# Reading a nanobody interface with a DUF4258 protein

An aspartate in a loop, surrounded by four nanobody side chains, is the landmark of this site on the DUF4258 domain-containing protein from Vogesella sp. EB.

Target: MIISSPHALANHPLVPHAWQRMQQRGIPPELVEQVLRYGRVIYARGLQFRVIGRKEVDFFASRGINLRAAEGVHVLVQADGSVLTTYRNHNLRAIRPCKRKHAMHH

Starting nanobody: QVQLQESGGGLVEAGGSLRLSCLGSGLVSSLYSMGWFRQAPGKEREFVASIGWANGVTNYADSVKGRFTISRDNAKNTVYLQMSSLKPEDTAVYYCAGNRVGRPKVWGQGTQVTVSS

Predicted complex (target, then binder):
Amino acid sequence: MIISSPHALANHPLVPHAWQRMQQRGIPPELVEQVLRYGRVIYARGLQFRVIGRKEVDFFASRGINLRAAEGVHVLVQADGSVLTTYRNHNLRAIRPCKRKHAMHH
Amino acid sequence: QVQLQESGGGLVEAGGSLRLSCLGSGLVSSLYSMGWFRQAPGKEREFVASIGWANGVTNYADSVKGRFTISRDNAKNTVYLQMSSLKPEDTAVYYCAGNRVGRPKVWGQGTQVTVSS
Repeated sequence: MIISSPHALANHPLVPHAWQRMQQRGIPPELVEQVLRYGRVIYARGLQFRVIGRKEVDFFASRGINLRAAEGVHVLVQADGSVLTTYRNHNLRAIRPCKRKHAMHH
Repeated sequence: QVQLQESGGGLVEAGGSLRLSCLGSGLVSSLYSMGWFRQAPGKEREFVASIGWANGVTNYADSVKGRFTISRDNAKNTVYLQMSSLKPEDTAVYYCAGNRVGRPKVWGQGTQVTVSS
């Protein structure tokens, strides 16, 4: 019996310091998850950001998903899909989103 | 709780193709993205590819761009890695991983891929 599964090691209690800091900054994990699932992708300065803007709020509201609290939250995503950091929009004026369209026609 | 199970590994000749599958079970909805990592003997585990569960956004390591394609089937809770133009340096244990907010990644047990010359 050499090693159990990575699941056992991944549940070690020391891991989620970043999650605790996001809560202390008033960005609870539920909002970060909404941005990661429903946010548009913006490429800026060689980085990938996920963001929920008014368009996403309106689009998903018609589908019963309320994203208003996540409006303006930005999530910086690493190549492996994990979160590097997150901000609210009023503190990110220096980072300009690419003008990338999300689904417009069907 | 979420569990991931890889399949599809094996021995393949250089230049060949192989398709890996990663089946998620349990609370798969807790994952916002899934992907693949690999680890060759004596080396650190390295990122290969990822896909966003809801939005389908993909990312690839430079070493596999143009040769590997990640895809998903949400109805089957499954992510695939289609590997083409395989090289001996692609030999590794391939791990499926899932990302959760504020918690460590979920890992599968791994599947061996061996590319012979």

That aspartate is target D80, met by binder F37, F47, N99 and K105. Nearby, the binder's CDR1 backbone hydrogen-bonds to target R37 on a helix. Numbering is sequential along each chain, not an antibody scheme.

All structures and binding changes here are computed, not measured. Each round mutates the current lead, initially the starting nanobody, and is judged against it.

## N55D/N99T

Is N55D/N99T predicted to improve recognition of the target?

Result: No, predicted recognition worsens, and no reliable pose emerges. Binder N55 in CDR2 only grazes the target, while N99 in CDR3 hydrogen-bonds to the backbone of target D80. The shorter threonine may miss that bond, but either mutation could be responsible.

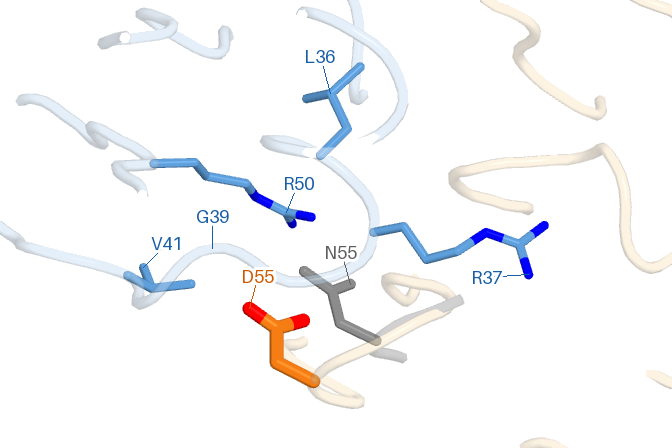
N55D near target L36, R37 and R50, with the old side chain gray, the new one orange and target residues blue. Throughout, dashed lines are the polar contacts of just the one model drawn; the text counts only contacts that most of the models share.

## G102M/K105W

Does G102M/K105W strengthen modelled binding?

Result: No, modelled binding weakens, and the pose is uncertain. In CDR3, binder G102 brushes target W19, and K105 forms a salt bridge with target D80. Tryptophan cannot supply that charge, a plausible but unisolated cause.

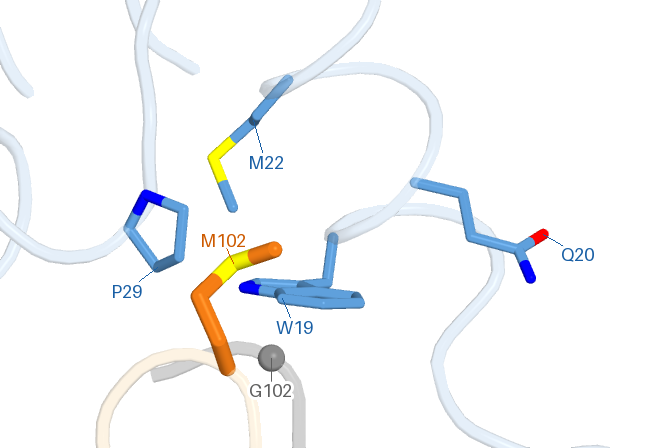
G102M overlaid on the earlier pose, near target W19, M22 and P29.

## S29K/L31Q

Statement: S29K/L31Q would impair predicted recognition. True?

Result: True, predicted recognition suffers, with no dependable pose. Both binder positions hydrogen-bond to target R37 through their backbone in the current lead. New side chains need not break such bonds, so any effect may come through CDR1's shape.

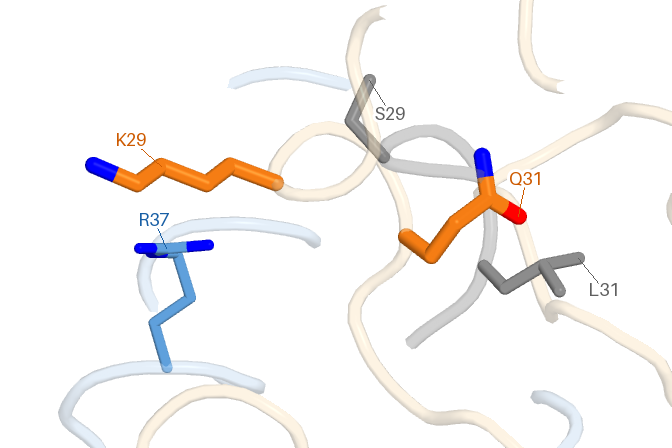
S29K/L31Q beside target R37.

## S30T/V57P

Does S30T/V57P confer better computed recognition?

Result: No, computed recognition declines, and the binder's placement is doubtful. Binder S30 in CDR1 skims target E33 and R37, while V57 in CDR2 rests against target V41. Proline restricts the backbone and might disturb that nonpolar contact.

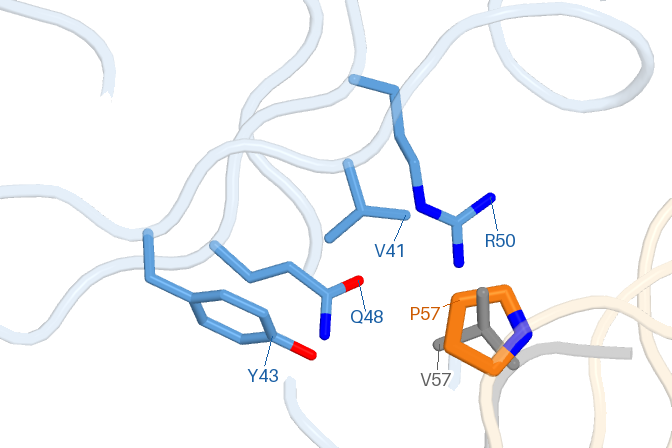
V57P overlaid on the earlier pose, near target V41, Y43 and Q48.

## L31E/G102A

Is L31E/G102A expected to strengthen binding?

Result: No, binding is expected to weaken, and no convincing pose is found. Binder L31 bonds to target R37 through its backbone, and G102 scarcely reaches target W19. These contacts do not explain the loss.

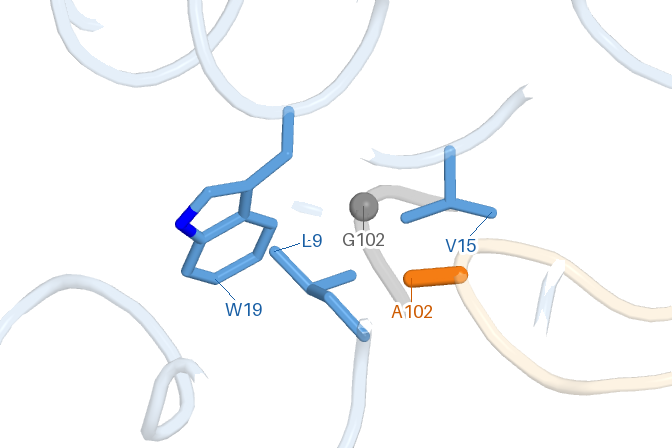
G102A near target L9, V15 and W19.

## L31N/N55S

Statement: L31N/N55S would impair modelled recognition. True?

Result: True, modelled recognition falls, without a trustworthy pose. Binder N55 has only glancing contacts to lose, so suspicion falls on replacing the nonpolar L31, which may support CDR1 beside target R37.

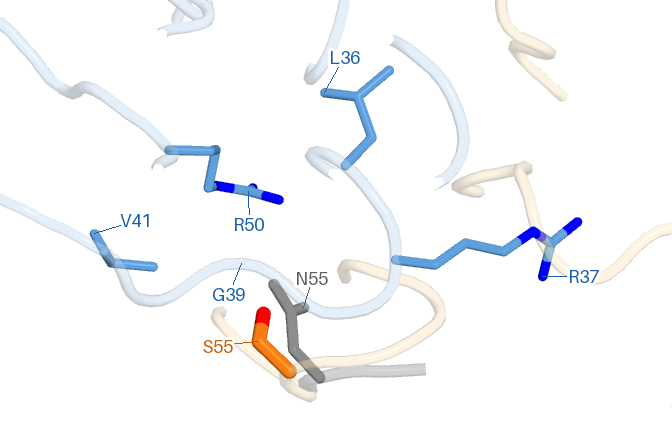
N55S overlaid on the earlier pose, near target L36, R37 and V41.

## V101L/V106A

Does V101L/V106A improve predicted recognition?

Result: No; predicted recognition is about the same, and the current lead stays. In CDR3, binder L101 keeps valine's contacts with target P29, V32 and E33 and adds M22, while position 106 makes no lasting contact either way. Binder Y32 gains contact with target V83 but loses its hydrogen bond to the target G81 backbone, so the changes may cancel.

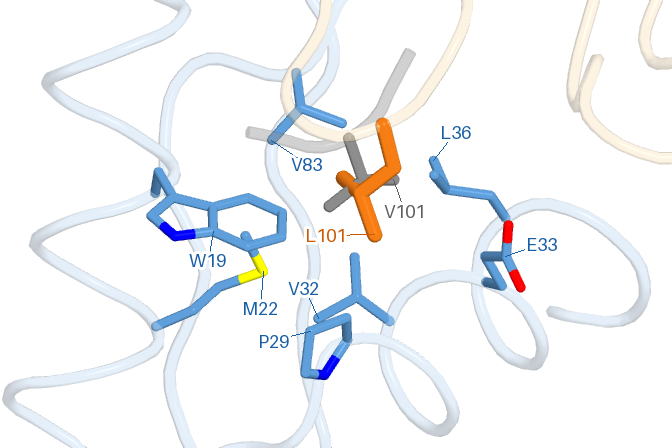
V101L among target M22, P29, V32 and E33.

## L31D/N59Y

Does L31D/N59Y strengthen computed binding?

Result: No, computed binding weakens, and the pose cannot be trusted. Binder N59 in CDR2 hydrogen-bonds to target Q48 and touches A79, an arrangement a bulky ring could upset. This is also another polar replacement for binder L31, so the cause is ambiguous.

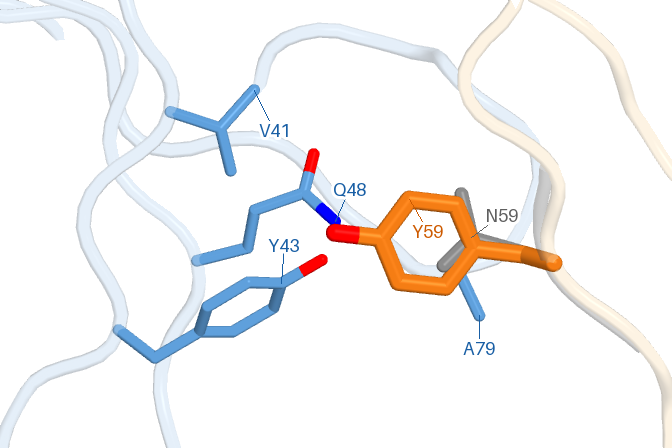
N59Y overlaid on the earlier pose, near target Y43, Q48 and A79.

## S50N

Statement: S50N would impair predicted recognition. True?

Result: Not true; predicted recognition improves, and this variant becomes the current lead. Binder position 50 in CDR2 trades a hydrogen bond to the target A79 backbone for packing against target D80. Binder K105 also gains a hydrogen bond to target S82. The longer asparagine probably fits this loop more snugly.

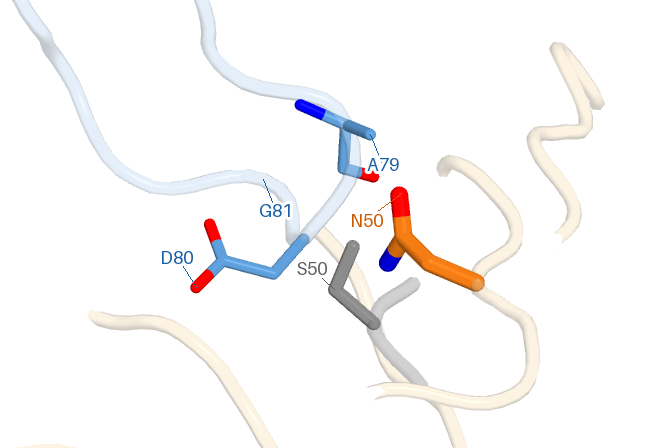
S50N beside target A79, D80 and G81.

## N55L/N59R

Is N55L/N59R predicted to confer improved recognition?

Result: Yes, predicted recognition improves greatly, and both mutations join the current lead. Where asparagine hardly touched the target, binder L55 lies against target Y38. Binder R59 keeps the contact with target A79, adds Y43 and hydrogen-bonds to the G46 backbone. The pose shifts, and binder K105 loses its bond to target S82. Leucine and arginine's long side chain both suit tyrosine rings, but their contributions cannot be separated.

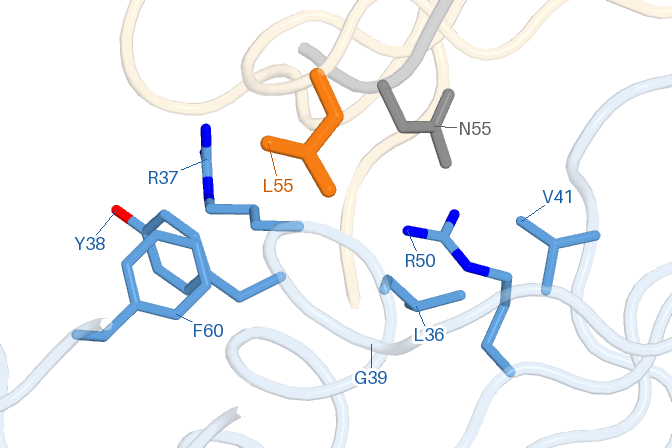
N55L near target R37, Y38 and F60.

## S29R/G102F

Does S29R/G102F strengthen modelled binding?

Result: Yes, modelled binding strengthens, and both mutations are carried forward. Binder R29 retains the backbone bond to target R37. Unlike glycine, binder F102 covers target P29, V32 and V83, although binder N99 loses contact with target G81, and binder V101 with target W19. Burying this nonpolar patch is a likely benefit, though F102 is not tested alone.

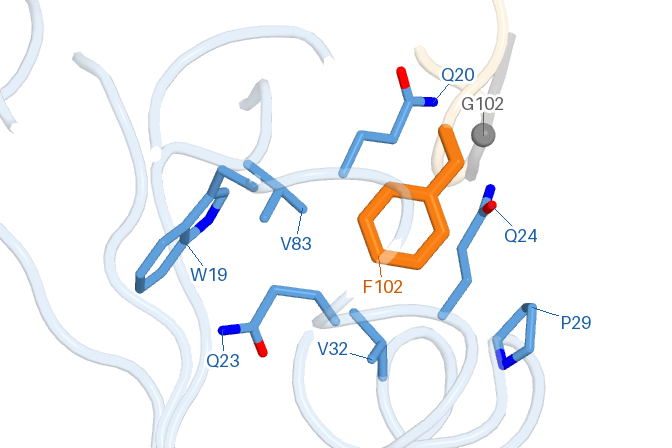
G102F against target P29, V32 and V83.

## Y32M

Statement: Y32M would impair computed recognition. True?

Result: True, computed recognition drops sharply. Binder Y32 in CDR1 contacts target L36, R37 and G81 and hydrogen-bonds to the G81 backbone. Methionine touches target E33, L36 and R37 but cannot make that bond. Binder N99 regains target G81, yet binder L31 loses its bond to target R37, and binder A54 its contact with target Y38. The tyrosine apparently bridges helix and loop while steadying its neighbours.

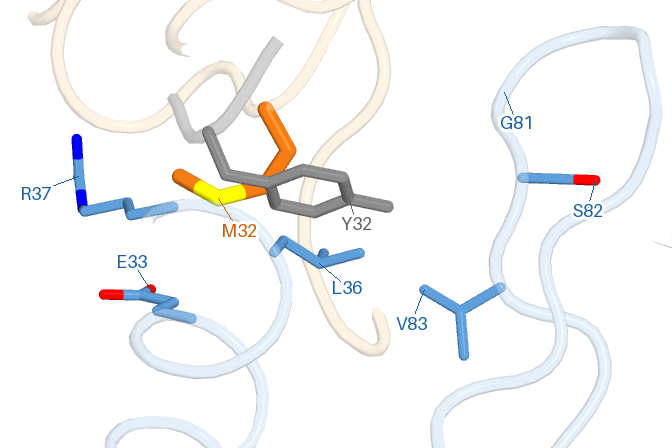
Y32M among target E33, L36, R37 and G81.

## A54G

Does A54G confer improved predicted recognition?

Result: No, predicted recognition worsens. Binder A54 in CDR2 nestles against target R37 and Y38, whereas glycine only brushes R37. Binder L55 gains a backbone-to-backbone hydrogen bond with target R37, which seemingly cannot make up for the missing methyl group.

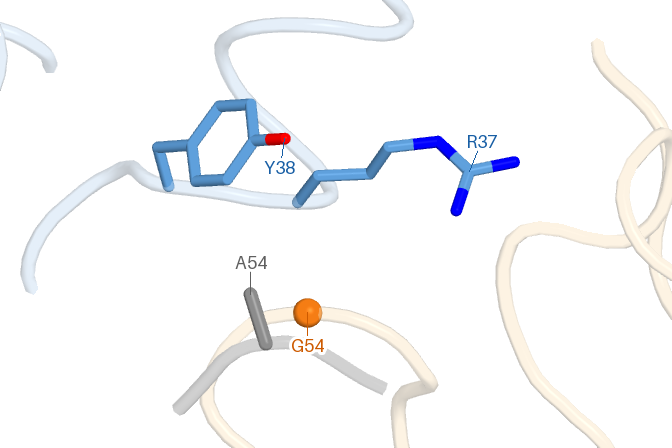
A54G beside target R37 and Y38.

## W53V

Is W53V expected to strengthen binding?

Result: No, expected binding stays about the same, and the current lead is kept. Tryptophan and valine at this CDR2 position both merely graze target R37, suggesting that the large ring adds little.

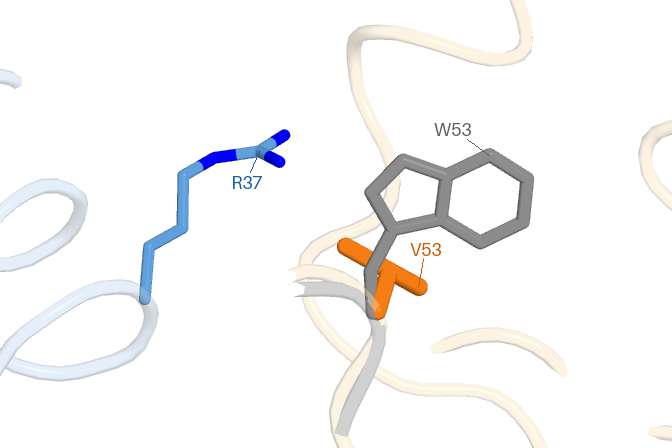
W53V near target R37, with the old binder overlaid on the new pose.

## Y32M/W53V

Statement: Y32M/W53V would impair modelled recognition. True?

Result: True, modelled recognition is far worse, and no credible pose remains. Since W53V alone is roughly neutral, the likely cause is losing binder Y32's ring and its bond to target G81.

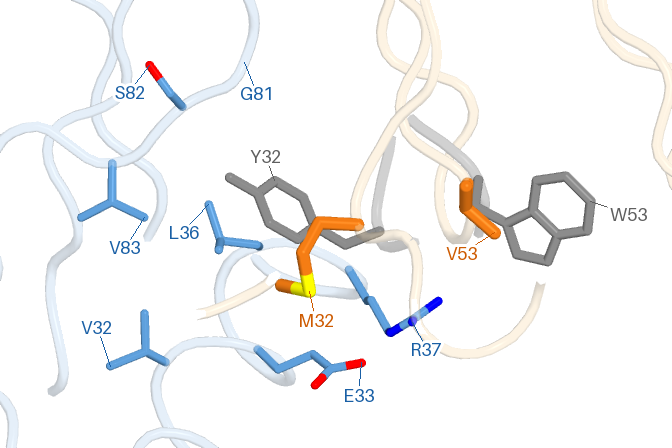
Y32M/W53V overlaid on the earlier pose, near target L36, R37 and G81.

## Y32M/A54G

Does Y32M/A54G improve computed recognition?

Result: No, computed recognition falls steeply. Binder M32 again touches target E33, L36 and R37 but not G81, and binder G54 loses target Y38. Binder L31's bond to target R37 disappears, while binder N99 picks up target G81. Each mutation is unfavorable alone, and neither rescues the other.

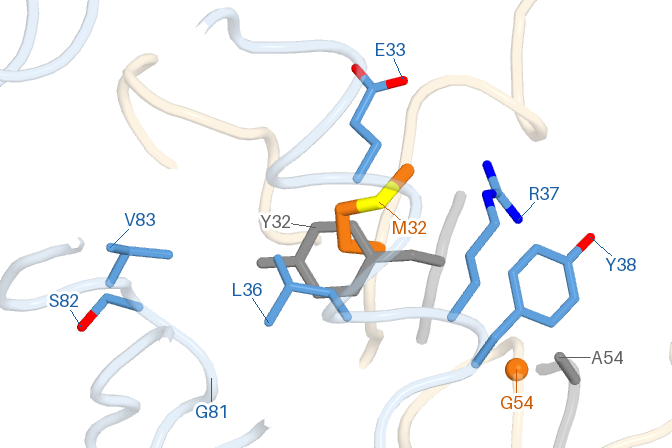
Y32M/A54G near target L36, R37, Y38 and G81.

## The final design

The best design carries S29R/S50N/N55L/N59R/G102F. Its interface is modelled with confidence, and it is predicted to bind far better than the start.

Final nanobody: QVQLQESGGGLVEAGGSLRLSCLGSGLVRSLYSMGWFRQAPGKEREFVANIGWALGVTRYADSVKGRFTISRDNAKNTVYLQMSSLKPEDTAVYYCAGNRVFRPKVWGQGTQVTVSS

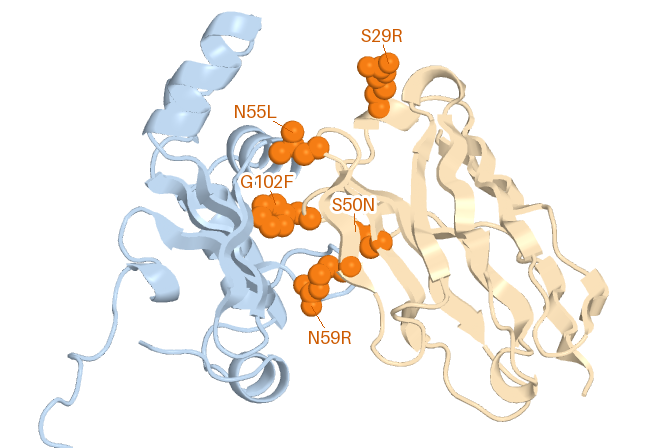
The final complex, with the target pale blue, the binder pale orange and side chains that differ from the start as orange spheres.

## What this target wants

The predictions favor enclosing target D80 with binder F37, F47 and N50, a backbone hydrogen bond from binder N99 and a positive charge at binder 105. They favor tyrosine at binder 32, linking target L36 and R37 to G81, and a CDR1 backbone at 29 and 31 that bonds to target R37.

Nonpolar side chains suit the flanks: binder A54 and L55 at target Y38, binder V57 at target V41, and binder V101 and F102 over target P29 and V32. A long arginine at binder 59 spans target Y43, Q48 and A79. Support for L55, R59 and F102 comes from paired mutations only.

The clearest things to avoid are methionine at binder 32 and glycine at 54. Polar replacements for binder L31, proline at 57 and losing the charge at 105 are also suspect, though none is tested alone.